Scientist: The target is a DUF4280 domain-containing protein from a Deltaproteobacteria bacterium: MPLQVVNTAKIRCTMSAKPSQLIVPPTNRRTAGGQPAANVRDHRPVVNIAPFGPCMSPSFPPTASATAAAGGALTPMPCQPNTATPWAPGSATVTVADQPALRSTDTCQCAWGGTIAIIDPGQTLVSDV

The starting design is a 65-residue minibinder: SIKELLKEVEEEHERAKDRLAKRWDEFEEKNPDYPPNAPYPPVSKKEWVFLMSTHALIKILKALQ

This is the structural model for those sequences.
Amino acid sequence: MPLQVVNTAKIRCTMSAKPSQLIVPPTNRRTAGGQPAANVRDHRPVVNIAPFGPCMSPSFPPTASATAAAGGALTPMPCQPNTATPWAPGSATVTVADQPALRSTDTCQCAWGGTIAIIDPGQTLVSDV
Amino acid sequence: SIKELLKEVEEEHERAKDRLAKRWDEFEEKNPDYPPNAPYPPVSKKEWVFLMSTHALIKILKALQ
């Protein structure tokens, strides 16, 4: 049962061991459980998607360079989210600020190879979105 | 069953991530003045391969359900 995702939702990237959070500004003009509700357009690097912990992706240039300098020992560098594509698929039935609502089951892709998922949507009252 | 295997693989994957996250937390606690854009301690090839392999397996098992 998909839940509406809100500001401060806990998110995780496949390429880091440490989670981060989703930042949703009040400009979406909708709330759920007292927090601003997110839509699929809330994917801007740093602005909406706070950096995760160190990135282990070999496609992330700082990690690739640090790993090469260490003789091939995987050496993670701090995350720089590269999330140019909106969350998908989004709600088919509910909109927030004229965009599909962000659901707890949606994912976002990082160009450095990570898949970002929502592990805590930040509220439990609004479901079936 | 595929469902039981998926659960088991997900648990092992998350345990490995949690161990690594704890190791990074301990590193940060021991090094409070560490530069913010400096490299983190290396991850062993075995550990990284385990994390990536279990991630790929999880995707496959979900597709089979």

Where do they meet?

Colleague: Mostly on target loops. The binder's first helix lies along the target's Arg12 to Lys18, its connecting loop follows Ala73 to Met77, and its second helix reaches Thr14, Met15, Met56, Pro58 and Leu74. Every structure and binding outcome here is computed, not measured.

Scientist: What does N37Q+W48L do?

Colleague: The modelled interaction stays about the same. The binder's loop residue 37 only grazes the target either way. On the second helix, Trp48 touches the target's Met56, Pro58 and Leu74, while leucine keeps just Leu74, so the large ring seems dispensable. The start remains the working design.

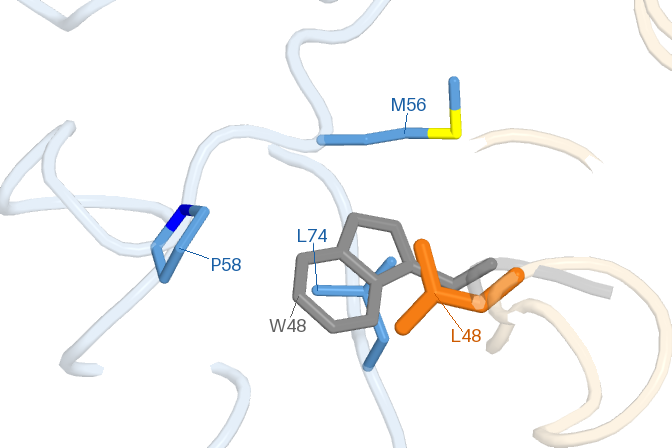
W48L beside target Met56, Pro58 and Leu74, with the old side chain gray, the new one orange and target residues blue. Here and below, any dashes link polar atoms that lie close in one sampled model; some don't hold up in repeat predictions, and the text doesn't count them.

Scientist: And W24M+A38N?

Colleague: The modelled interaction gets much weaker, with no reliable placement of the binder. Its first-helix Trp24 spans the target's Ala17, Lys18, Pro54, Met56 and Pro76, whereas its Ala38 is peripheral. Flexible methionine may be a poor substitute for a ring, though the replacements aren't separated.

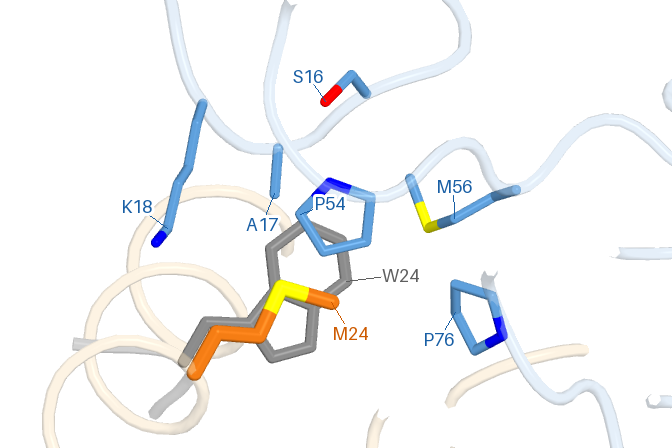
W24M among target Ala17, Lys18, Pro54, Met56 and Pro76.

Scientist: What about A21D+Y40V?

Colleague: Much weaker in the model, and the binding position becomes uncertain. The binder's Ala21 sits against target Ala17, an awkward place for a charge. Its loop residue Tyr40 rests on target Pro54 and Pro76, which valine may be too short to cover. Either could be responsible.

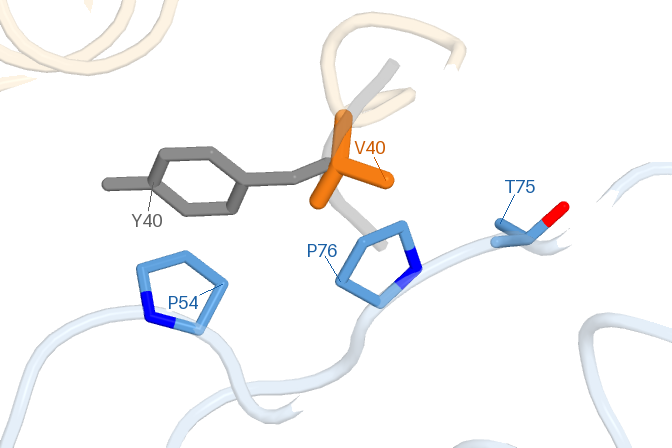
Y40V overlaid on the earlier design's pose, near target Pro54, Thr75 and Pro76.

Scientist: A21V by itself?

Colleague: That weakens the modelled interaction. Valine touches target Lys18 as well as Ala17, but the binder's Lys17 loses its hydrogen bonds to the backbone of target Cys13 and Ser16. The branched side chain probably nudges the helix out of place.

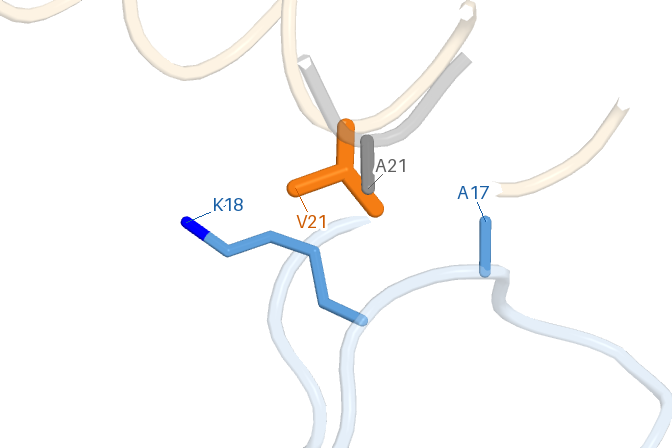
A21V next to target Ala17 and Lys18.

Scientist: How does L20F+D25N fare?

Colleague: The modelled interaction weakens sharply. On the first helix, Leu20 touches target Ala17 and Met56, but phenylalanine keeps only Ala17. Neutral asparagine also gives up Asp25's salt bridge to target Lys18. Both losses could contribute.

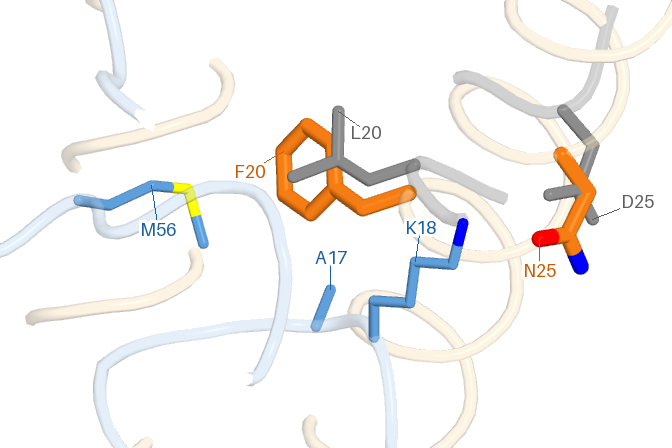
L20F+D25N with target Ala17, Lys18 and Met56.

Scientist: Take L20I+V43K.

Colleague: Predicted binding is far weaker, with no dependable pose. The binder's loop residue Val43 hydrogen-bonds backbone to backbone with target Leu74 and nestles against Leu74 and Pro76. Lysine would bring charge to that oily patch, while isoleucine may fit the helix less well than leucine.

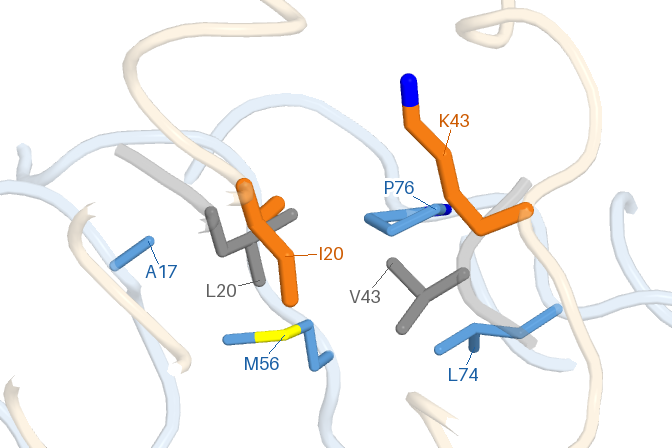
L20I+V43K near target Ala17, Met56, Leu74 and Pro76.

Scientist: What happens with E28W?

Colleague: The modelled interaction becomes much weaker. The first helix's Glu28 forms a salt bridge with target Lys18, and tryptophan finds no lasting contact. That shows what is lost, but not necessarily why the drop is so large.

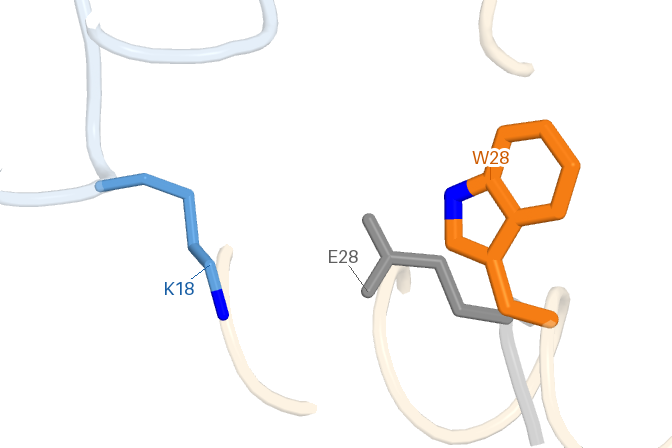
E28W beside target Lys18.

Scientist: And W48Q?

Colleague: The modelled interaction gets stronger, making this the working design. Glutamine keeps target Leu74 and lets go of Met56 and Pro58. Meanwhile, the binder's His13 gains packing and a backbone hydrogen bond at target Thr14, and its Glu14 settles against target Arg12. Removing the bulky ring may let the binder seat differently.

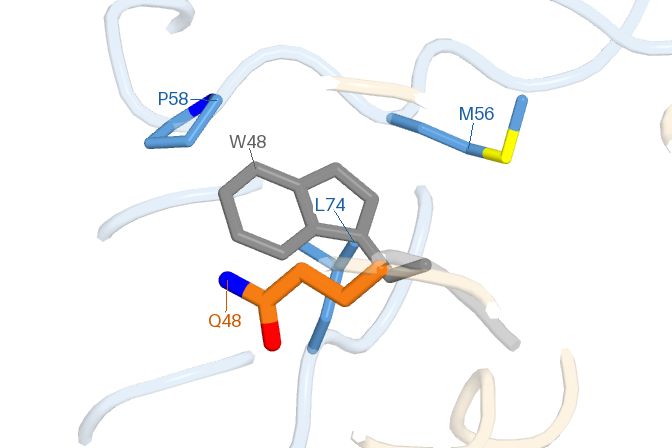
W48Q with target Met56, Pro58 and Leu74.

Scientist: What comes of H13F+R15K?

Colleague: A stronger modelled interaction, so both replacements join the working design. On the first helix, Phe13 lies against target Thr14 without histidine's hydrogen bond, and binder position 15 has no lasting contact before or after. The binder's Gln48 now hydrogen-bonds to the backbone of target Leu74. That may help, but neither replacement can take the credit alone.

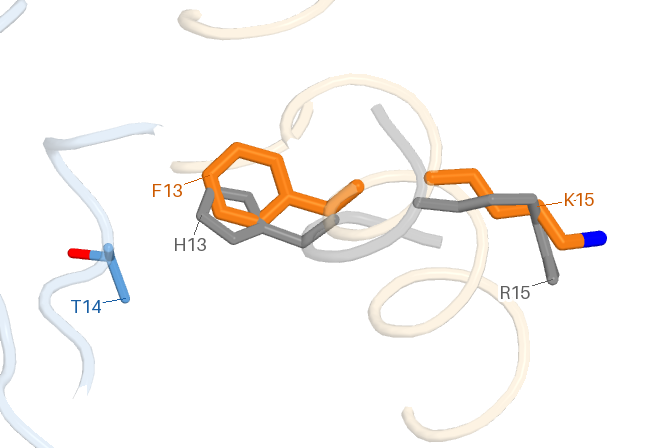
H13F+R15K with target Thr14.

Scientist: Next, L20G+Q48L?

Colleague: The modelled interaction is far weaker. Glycine strips away Leu20's packing on target Ala17 and Met56 and tends to loosen helices. Leucine at binder position 48 still touches target Leu74, but its side chain cannot hydrogen-bond. Since leucine was tolerated there earlier, I suspect the glycine more.

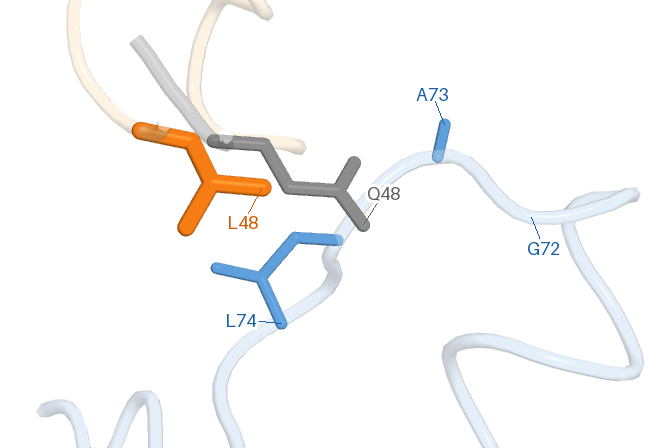
Q48L near target Gly72, Ala73 and Leu74.

Scientist: What does Y40R do?

Colleague: It greatly weakens the modelled interaction. Arginine keeps the backbone hydrogen bond to target Pro76 and the contact with Pro54, but no longer packs against Pro76. The binder's Trp24 and Leu51 also lose target Met56. Aromatic rings stack well on prolines, which may be what arginine lacks.

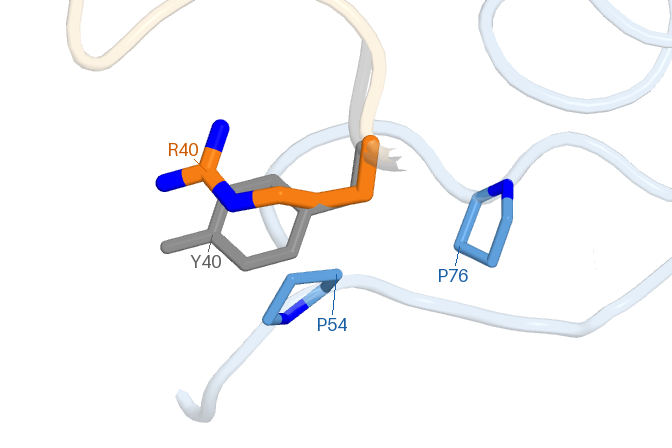
Y40R against target Pro54 and Pro76.

Scientist: And K17R+Y40F?

Colleague: Predicted binding falls steeply. The binder's Lys17 hydrogen-bonds to the backbone of target Cys13, Thr14 and Ser16. Arginine loses the Thr14 bond and presses its positive charge against target Arg12. Phenylalanine preserves Tyr40's contacts, which points toward the arginine, though the missing hydroxyl isn't ruled out.

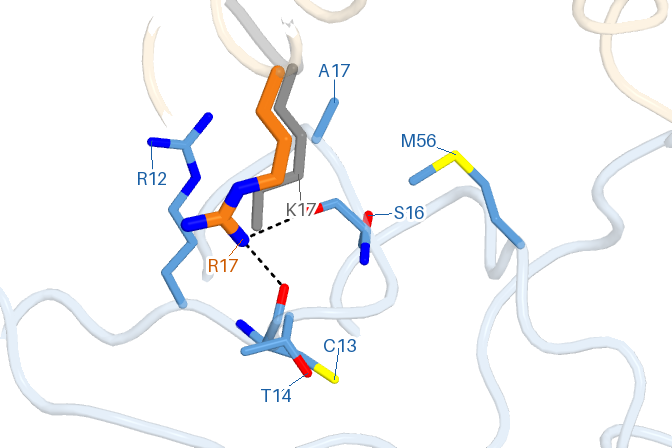
K17R among target Arg12, Cys13, Thr14, Ser16 and Ala17.

Scientist: How about F13S+M52A?

Colleague: The modelled interaction gets much weaker. The binder's Phe13 touches target Thr14, and its second-helix Met52 touches target Met15 and Pro58. Neither small replacement keeps a steady contact, and the binder's Lys17 and Gln48 lose hydrogen bonds too.

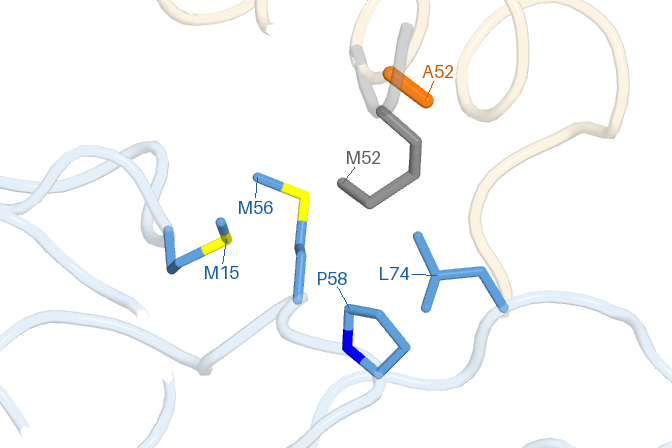
M52A with target Met15, Met56, Pro58 and Leu74.

Scientist: What about W24Y+V43L?

Colleague: This strengthens the modelled interaction and becomes the working design. Tyr24 keeps only target Pro54 from tryptophan's broad footprint. Leu43 retains the backbone bond and packing with target Leu74 and also reaches Pro76, while the binder's Tyr40 adds target Gly53 and Met77. The loop may fit more snugly, though either replacement could drive the gain.

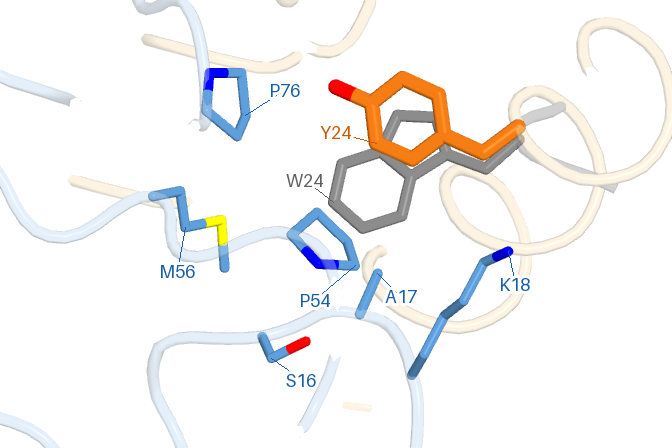
W24Y among target Ala17, Lys18, Pro54, Met56 and Pro76.

Scientist: E28H?

Colleague: The modelled interaction hardly changes, and the working design keeps Glu28. Histidine loses the salt bridge to target Lys18 and makes no steady contact. The bridge thus looks dispensable here, and the contacts don't explain why tryptophan fared so much worse.

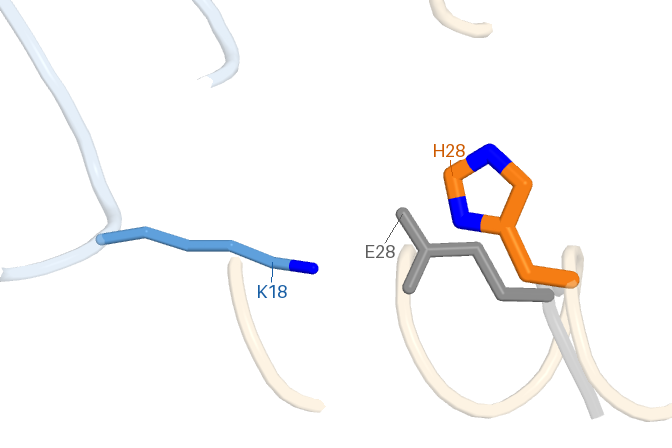
E28H beside target Lys18.

Scientist: And F13Q?

Colleague: Predicted binding is about level, and Phe13 stays. Glutamine loses target Thr14, and the binder's Lys17 drops its bonds to target Cys13 and Ser16. So the ring seems optional, which casts suspicion on M52A in the earlier pair. Losing those bonds may not fully explain A21V either.

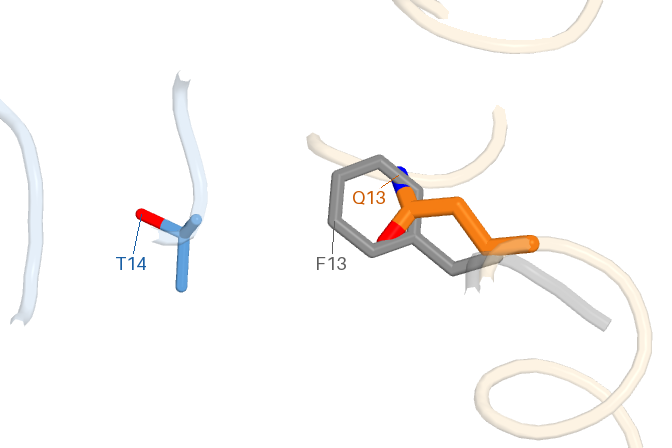
F13Q next to target Thr14.

Scientist: What does Y40E+P42L give?

Colleague: A far weaker modelled interaction, with no trustworthy pose. The binder's Tyr40 covers target Gly53, Pro54 and Pro76 to Pro78, a largely nonpolar surface ill suited to glutamate. Replacing its Pro42, which touches target Ala73, may also relax the loop's shape.

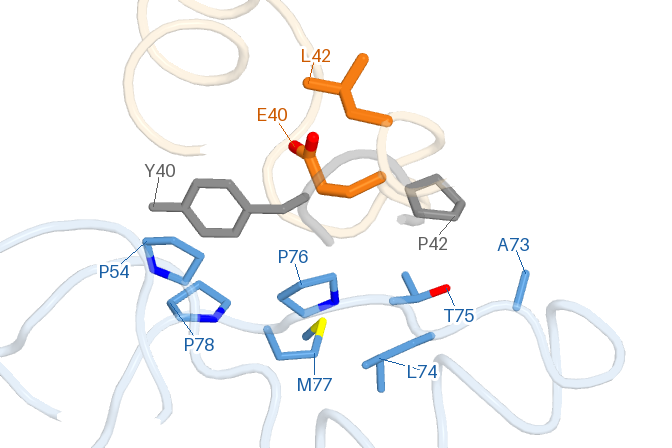
Y40E+P42L overlaid on the earlier design's pose, near target Pro54, Ala73 and Pro76 to Pro78.

Scientist: And P39F?

Colleague: The modelled interaction weakens greatly. The binder's Pro39 touches target Met77, and phenylalanine keeps that and adds Thr75. The binder's Lys17 ends up near the like-charged target Arg12. Perhaps proline's rigidity holds the loop in shape, which extra contact can't make up for.

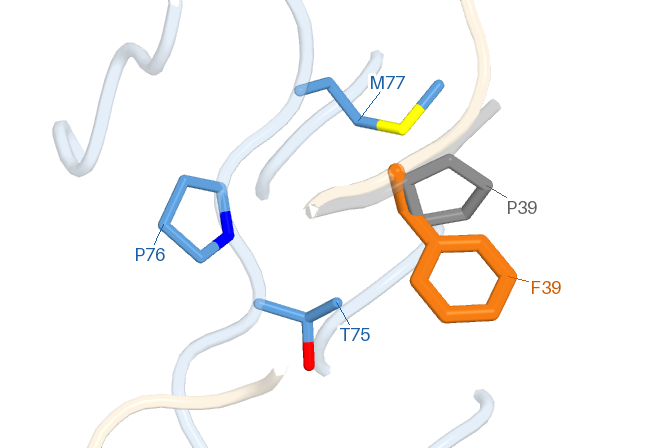
P39F with target Thr75, Pro76 and Met77.

Scientist: Which design is best overall?

Colleague: The one carrying W48Q, H13F+R15K and W24Y+V43L, with a confident predicted interface and much stronger modelled binding than the start: SIKELLKEVEEEFEKAKDRLAKRYDEFEEKNPDYPPNAPYPPLSKKEQVFLMSTHALIKILKALQ

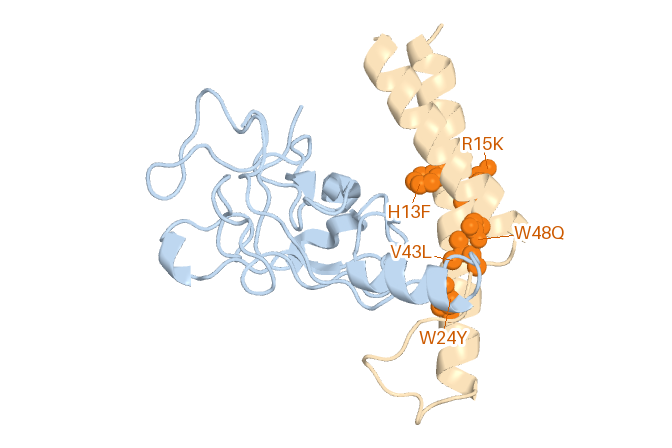
The final complex, with the target pale blue, the binder pale orange and side chains that differ from the start as orange spheres.

Scientist: So what does this target want from a binder?

Colleague: The predictions favor a binder loop that pairs with the backbone of target Leu74 and Pro76. That loop does best with Tyr40 over the target's prolines, a nonpolar Leu43, and Pro39 and Pro42 retained.

On the binder's first helix, they favor Lys17 reaching the target backbone, Leu20 and a small Ala21 against target Ala17, an aromatic residue at 24, and Asp25 facing target Lys18. Position 13 accepts phenylalanine or glutamine, and 28 glutamate or histidine. On the second helix, they favor polar Gln48 bonding to the backbone of target Gly72 and Leu74, with Leu51 and Met52 against target Met56.

They argue against arginine at binder position 40, valine at 21, tryptophan at 28 and phenylalanine at 39. From paired replacements, and so less surely, they also disfavor arginine at 17, charge at 21 or 43, and shrinking 20 or 52.